# Shaping a minibinder to a DUF3800 protein

The surface this binder covers is a helix flanked by loops, on a DUF3800 domain-containing protein from a Candidatus Pacearchaeota archaeon. The helix exposes nonpolar side chains and an arginine, while the loops mix charged, polar and hydrophobic groups. The 78-residue minibinder meets them mainly with its second and third helices.

Target sequence: MKFEIDVSGYDLFNDTYVICIAREDGEVIKGFKFNKDLVDSLISNWKNNKYRYEYNQFETKKGIFKVRIYSIILYYLFKSIEKPDFLSLTICRDFKGRTNEISQNLKHFLEINLEIKIGKPLFQRLSNSSHAHIYANMMRRDTKNQLKTYVSITLEDIEKFLKKRK

Starting binder: SDTPEQIREKAELAAEMIAVLKKAEKVAEPEDMKWLRTLQSLAKNASKATVTQVKGNKWLAEQQYPVLLAAYKDRQAQ

The two are predicted to dock like this:
């Protein structure tokens, strides 16, 4: 089963960021839109040493804490669909330089936690006709949250998979 | 190859898709036109896609229209 993953927004923490998964044929689409309260809570807890990710005020849009959060959201998006036996993933290049970290997180979340076998993810730019690409753009335009395929993911849901300090 | 039933089903889905895209175009802003033209092209080329792909394309068009309509109504309320 082939899925595409795309995003819209520049920086997970500094912009309205959206993440979309879509089956290649468009039959299954799920998405998540970050909101200000969620982002502010994540940053505050990170600054206050709640998490085992070293706070870095110079953290780029591609930092390992952001990569972990991105991968956790993908876990919940794939958890929300009917379980396939096998996933073939095509992933946008939003986190250039972090493909190994993303692949390791996804292999753990999808193969171990969800019991879904995956192939090696393919990282590439998605076409303008990709359902994931189109829907991610729609989500950014959807200021009233009228689209039907948003997945509810809370701070507590995300923190379940973040390493915490004692 | 497509059966006569599949050819007819795709044509009907494409026609419904074109109809909703016409409504969406009337309320779209210039920045929305890239997506609308992409969906219009997919509808025009429905014969080159599977029935499942045409259903997915139509569904996307149906999701896009309410988002664009809501933004249009907000502009009219100014």
């Amino acid at each position: 089963m082939k899925f595409e993953i795309d995003v819209s927004g520049y920086d997970l923490f500094n912009d309205t960021y959206v993440i979309c998964i879509a089956r290649e044929d468009g039959e299954v689409i799920k998405g998540f839109k970050f909101n200000k309260d969620l982002v502010d809570s994540l940053i505050s807890n990170w600054k206050n040493n709640k998490y085992r990710y070293e706070y870095n005020q110079f953290e780029t849009k591609k930092g390992i804490f952001k990569v972990r959060i991105y991968s956790i959201i993908l876990y919940y998006l794939f958890k929300s669909i009917e379980k396939p036996d096998f996933l073939s993933l095509t992933i946008c290049r939003d986190f250039k330089g972090r493909t190994n970290e993303i692949s390791q997180n996804l292999k753990h979340f999808l193969e171990i936690n969800l019991e879904i076998k995956i192939g090696k993810p393919l990282f590439q730019r998605l076409s303008n006709s990709s359902h994931a690409h189109i829907y991610a753009n729609m989500m950014r335009r959807d200021t009233k949250n009228q689209l039907k395929t948003y997945v509810s993911i809370t701070l507590e849901d995300i923190e379940k998979f973040l390493k915490k300090r004692k | 190859s497509d059966t006569p039933e599949q050819i007819r089903e795709k044509a009907e889905l494409a026609a419904e898709m074109i109809a909703v895209l016409k409504k969406a175009e009337k309320v779209a802003e210039p920045e929305d036109m890239k997506w609308l033209r992409t969906l219009q092209s997919l509808a025009k080329n429905a014969s080159k896609a599977t029935v499942t792909q045409v259903k997915g394309n139509k569904w996307l068009a149906e999701q896009q229209y309410p988002v664009l309509l809501a933004a249009y109504k907000d502009r009219q309320a100014q």

Every effect described here is a computer's assessment of a predicted complex, so neither structures nor outcomes are measured. Each candidate is made from, and compared with, the current lead, which at first is the starting binder.

## Helix 2 and the charged edges

The first candidate changes binder glutamate 29 to glutamine, aspartate 32 to glutamate and leucine 39 to phenylalanine. Predicted affinity decreases sharply. In the lead, Glu29 in a loop and Asp32 on helix 2 form salt bridges with target Arg141, while Leu39 grazes target Ile134. Lost charge or added bulk could be responsible, but the new complex is too uncertain to tell.

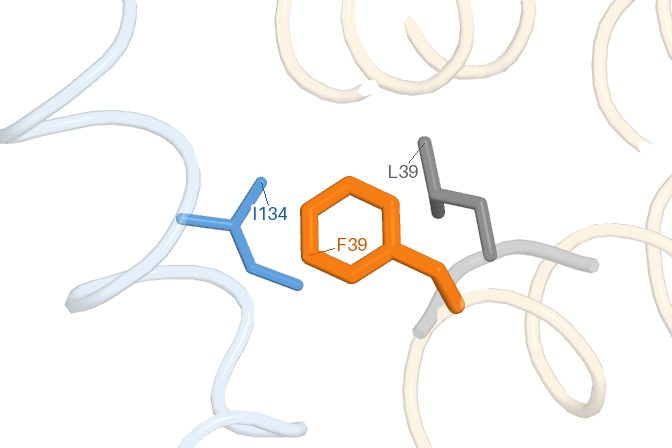
Leucine 39 to phenylalanine beside target Ile134, with the old side chain gray, the new one orange and the target blue. Throughout, dashed lines are the polar contacts of just the one model drawn; the text follows the consensus of the predictions, so the two can differ.

Next, glutamine 53 to glutamate on helix 3 leaves the ranking about the same. Both side chains, which are similar in shape, rest against target Asp25. The starting binder remains the lead.

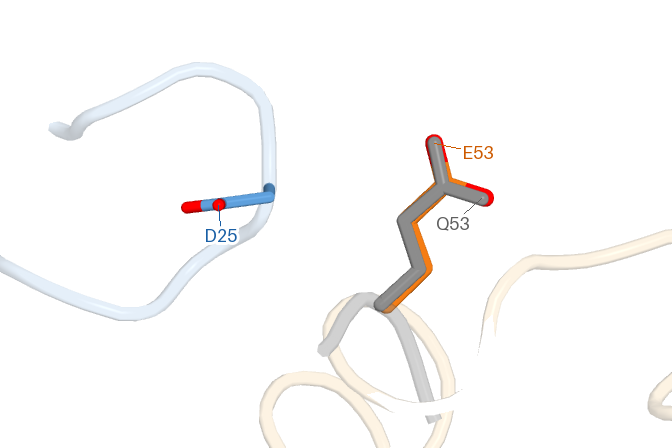
Glutamine 53 to glutamate, with target Asp25.

With glutamate 31 to aspartate on helix 2, the modelled interaction is essentially unchanged. Glu31 lies against target Arg141 and forms a salt bridge, whereas the shorter Asp31 hardly reaches it. That bridge seems dispensable, perhaps because other binder acids serve the same arginine. The replacement is not kept.

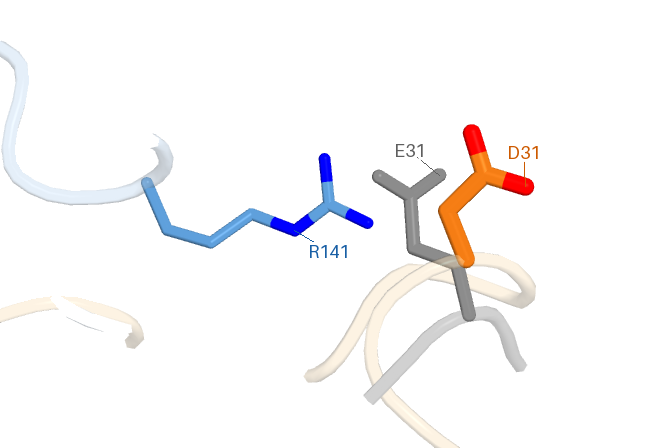
Glutamate 31 to aspartate, with target Arg141.

## The target helix and its neighboring loops

Tryptophan 35 to leucine on helix 2 comes together with glycine 56 to alanine and valine 67 to leucine on helix 3. The combination is computed to be favorable. Trp35 lies across target Asn137, Met138 and Arg141, while Leu35 settles on Ile134. Ala56 adds a methyl group against target Gly26. Leu67 keeps valine's contacts with target Asp142 and Leu147 but trades Arg141 for Met138.

Binder Gln64 also gains a hydrogen bond to target Arg141, while Glu29 and Glu31 lose their salt bridges to it. Better nonpolar packing may outweigh those losses, though no single replacement can take the credit. All three enter the current lead.

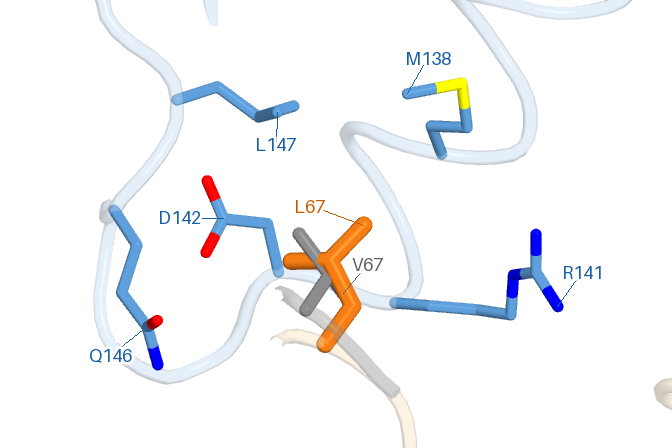
Valine 67 to leucine among target Met138, Arg141, Asp142, Gln146 and Leu147.

On this background, glutamine 53 to glutamate is tried again, and predicted affinity increases. The side chain still sits against target Asp25, so the contacts do not explain the gain. Glu53 is carried forward, showing that one replacement can fare differently in different backgrounds.

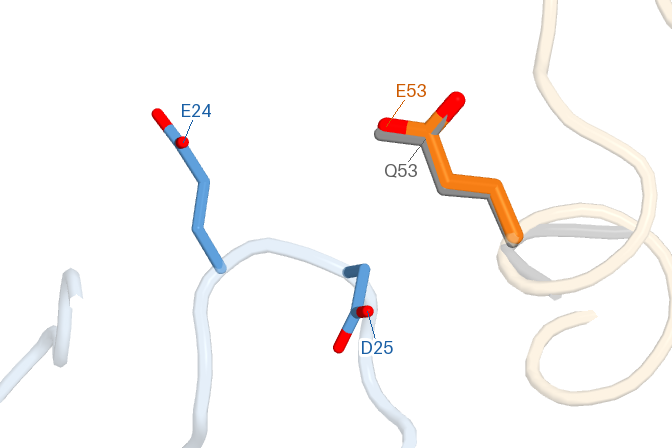
Glutamine 53 to glutamate near target Glu24 and Asp25.

Changing glutamine 64 to leucine on helix 3 makes the modelled interaction stronger. In the current lead, Gln64 only brushes target Met138 and Arg141, whereas Leu64 packs against Met138. A hydrocarbon side chain probably suits methionine's nonpolar surface better than an amide does.

Elsewhere, binder Leu60 gains contact with target Tyr135, and binder Arg75 comes near the like-charged target Arg141. Binder Leu42 and Gln63 lose contact with target Ser129 and Met138, respectively. Leu64 joins the lead.

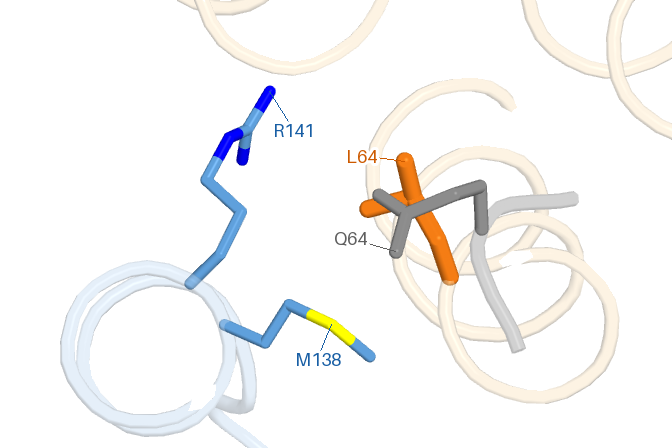
Glutamine 64 to leucine, with target Met138 and Arg141.

## Around target Arg141 and the loop that follows

Glutamate 31 to aspartate returns alongside alanine 71 to histidine and arginine 75 to glutamine, both on helix 3. Predicted affinity holds steady. Asp31 makes a backbone hydrogen bond with target Arg141, which Glu31 only skims in this lead, and Leu35 now touches that arginine too. Ala71 is marginally in contact, and neither His71 nor Gln75 engages the target consistently. Removing Arg75's potential repulsion brings no net benefit in this combination, so the lead stands.

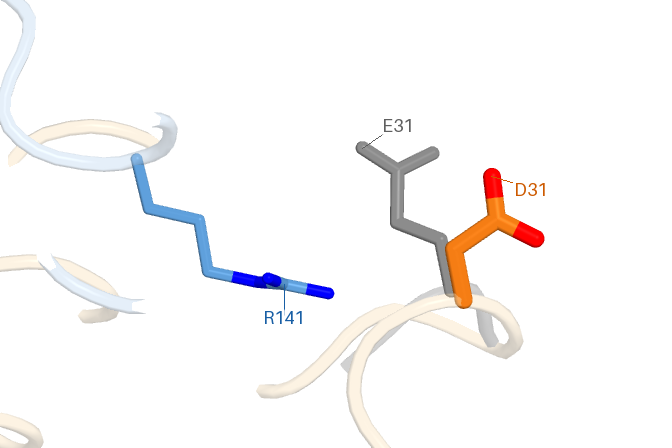
Glutamate 31 to aspartate beside target Arg141.

Leucine 67 to histidine produces a large predicted loss. Leu67 nestles among target Met138, Asp142, Gln146 and Leu147. Of these, His67 keeps only Asp142, and it turns to Arg141, lying against it and hydrogen bonding to its backbone. The polar ring apparently cannot make up for leaving the hydrophobic Met138 and Leu147. Leucine stays.

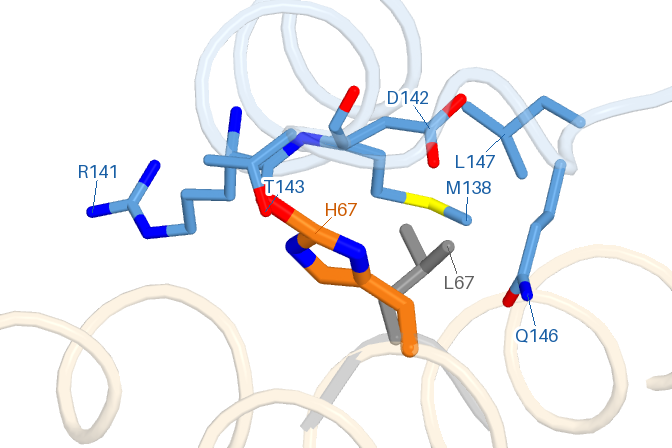
Leucine 67 to histidine, with target Met138, Arg141, Asp142, Thr143, Gln146 and Leu147.

A candidate combining leucine 64 to tyrosine, alanine 71 to aspartate and aspartate 74 to glutamate, all on helix 3, ranks level with the lead. Tyr64 still covers target Met138, and Glu74 preserves the salt bridge to target Lys144. Asp71 adds a salt bridge to target Arg141 and a hydrogen bond to Thr143. Such bonds may do little more than repay the cost of displacing water, or the replacements may offset one another. None is adopted.

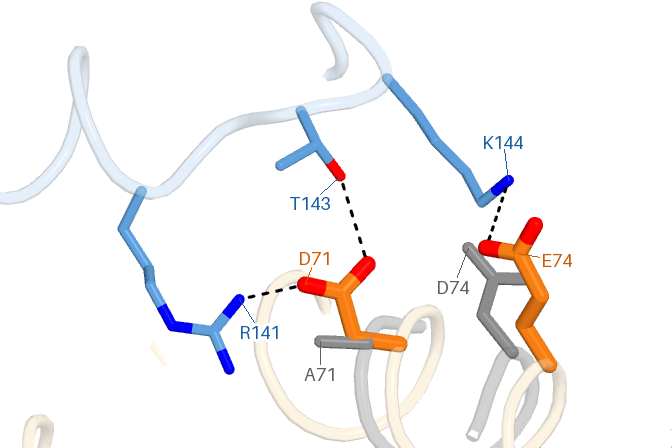
Alanine 71 to aspartate and aspartate 74 to glutamate, facing target Arg141, Thr143 and Lys144.

Aspartate 32 to glutamate, now alone, is computed to be neutral. The longer acid leans on target Arg141 without the salt bridge, and binder Arg75 is no longer close to that arginine. This bridge also appears expendable, although the lead retains Asp32.

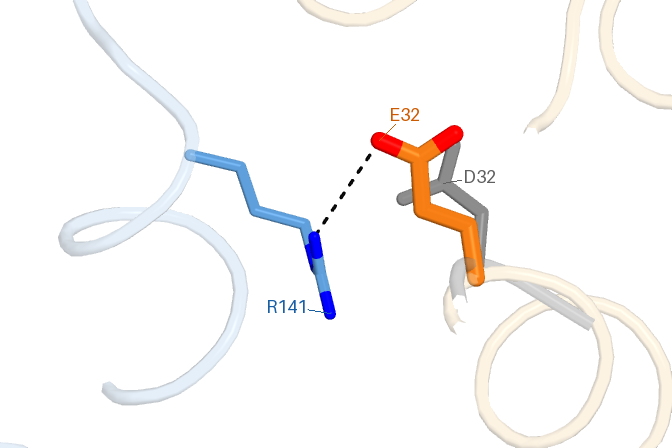
Aspartate 32 to glutamate, with target Arg141.

## Helix 3 and the binder's periphery

The next candidate takes glutamate 29 to arginine, leucine 60 to aspartate and leucine 67 to phenylalanine. It ranks far worse. In the current lead, Glu29 again pairs with target Arg141, Leu60 on helix 3 covers target Ile134, Tyr135 and Met138, and Leu67 lies between target Met138 and Leu147. No reliable binding arrangement emerges for the candidate. Charge repulsion, an acid on a hydrophobic patch and an oversized ring are all plausible causes, and the set is dropped.

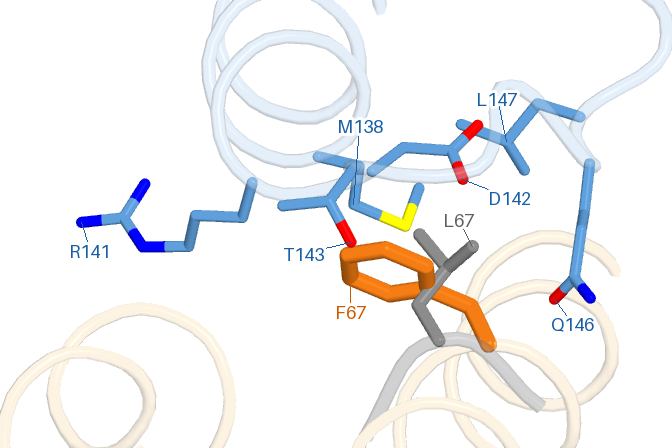
Leucine 67 to phenylalanine, with target Met138, Arg141, Asp142, Thr143, Gln146 and Leu147.

After glutamate 29 to tyrosine, the modelled interaction is about as strong as before. The salt bridge to target Arg141 disappears, and Tyr29 finds no lasting partner. Binder Glu31 and Leu35 pick up contacts with that arginine while Arg75 is no longer near it, which may compensate. The lead is unchanged.

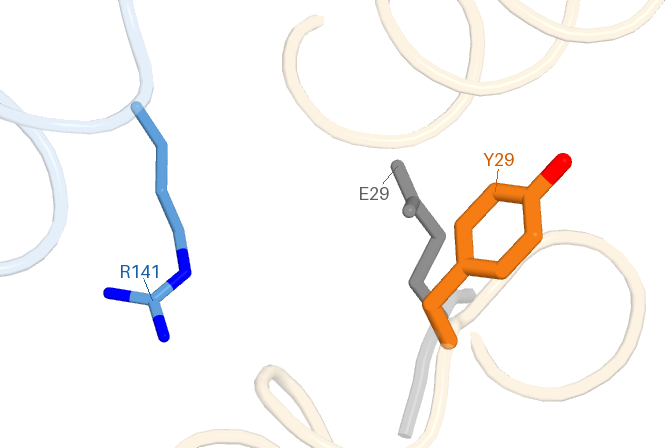
Glutamate 29 to tyrosine near target Arg141.

Isoleucine 7 to lysine, leucine 67 to valine and aspartate 74 to glutamate together give no appreciable predicted change. Position 7, on helix 1, has no stable target contact with either residue. Val67 gives up target Met138 and Gln146 and gains Arg141, but unlike histidine it keeps Leu147. Glu74 holds the bridge to target Lys144 and adds a hydrogen bond to Thr143, while Leu60 reaches target Ile29. Valine seems tolerable in this company, but the lead stays as it is.

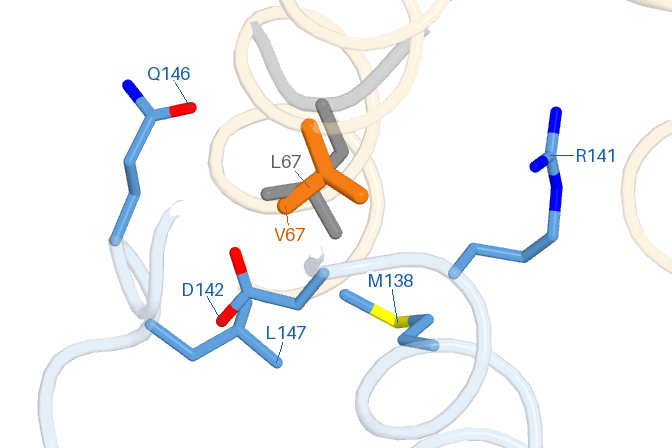
Leucine 67 to valine among target Met138, Arg141, Asp142, Gln146 and Leu147.

With threonine 52 to lysine, leucine 60 to isoleucine and leucine 64 to lysine, all on helix 3, predicted affinity decreases steeply. The lead's Thr52 rests on target Asp25 and Glu27, and both leucines meet target Met138. The candidate cannot be placed with confidence, so explanations are tentative. Lys64 would bring a charge to a nonpolar site, and isoleucine branches closer to the backbone than leucine, which could disturb the fit. These replacements are set aside.

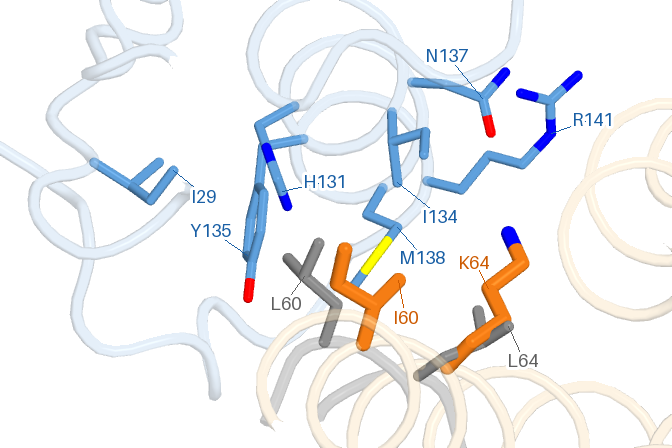
Leucine 60 to isoleucine and leucine 64 to lysine, with target Ile29, His131, Ile134, Tyr135, Asn137, Met138 and Arg141.

Alanine 56 to serine, leucine 60 to methionine and glutamine 63 to methionine, also on helix 3, are together computed to be unfavorable. Ser56 stays against target Gly26 and adds hydrogen bonds to the backbone of Asp25 and Gly26. Met60 keeps leucine's partners and adds target His131, while Met63, like glutamine, touches target Leu147. These contacts do not account for the loss, though burying a hydroxyl or ordering flexible methionines may carry a cost. The lead is retained.

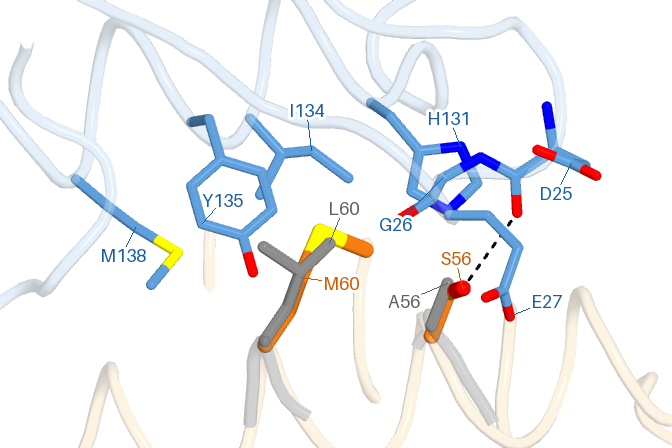
Leucine 60 to methionine and alanine 56 to serine, with target Asp25, Gly26, Glu27, His131, Ile134, Tyr135 and Met138.

## The interface as a whole

The best design overall carries tryptophan 35 to leucine, glutamine 53 to glutamate, glycine 56 to alanine, glutamine 64 to leucine and valine 67 to leucine. It ranks far better than the starting binder, and its interface is predicted with confidence.

Final binder: SDTPEQIREKAELAAEMIAVLKKAEKVAEPEDMKLLRTLQSLAKNASKATVTEVKANKWLAEQLYPLLLAAYKDRQAQ

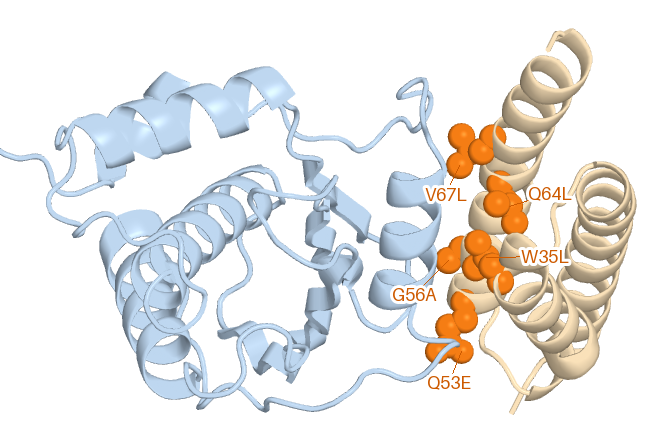
The final complex, with the target pale blue, the binder pale orange and the side chains that differ from the start as orange spheres.

The predictions favor nonpolar coverage of target Ile134, Tyr135, Met138 and Leu147. Binder leucines 60, 64 and 67 supply much of it, joined by Leu35 and Leu39 on Ile134 and Trp59 on Tyr135. The clearest single-replacement evidence supports leucine over glutamine at 64 and over histidine at 67. Tyr64 and Val67 are tolerated in combinations.

Along the edges, the favored design places Ala56 against target Gly26, Glu53 beside target Asp25, and an acid at 74 opposite target Lys144. Binder Asn57 hydrogen bonds to target His131. Individual salt bridges to target Arg141 appear optional.

The predictions argue against putting polar or charged groups on the hydrophobic patch, and against trading its packing for hydrogen bonds. They also suggest leaving Leu60 alone: every candidate that changes it ranks worse, although each carries other replacements too.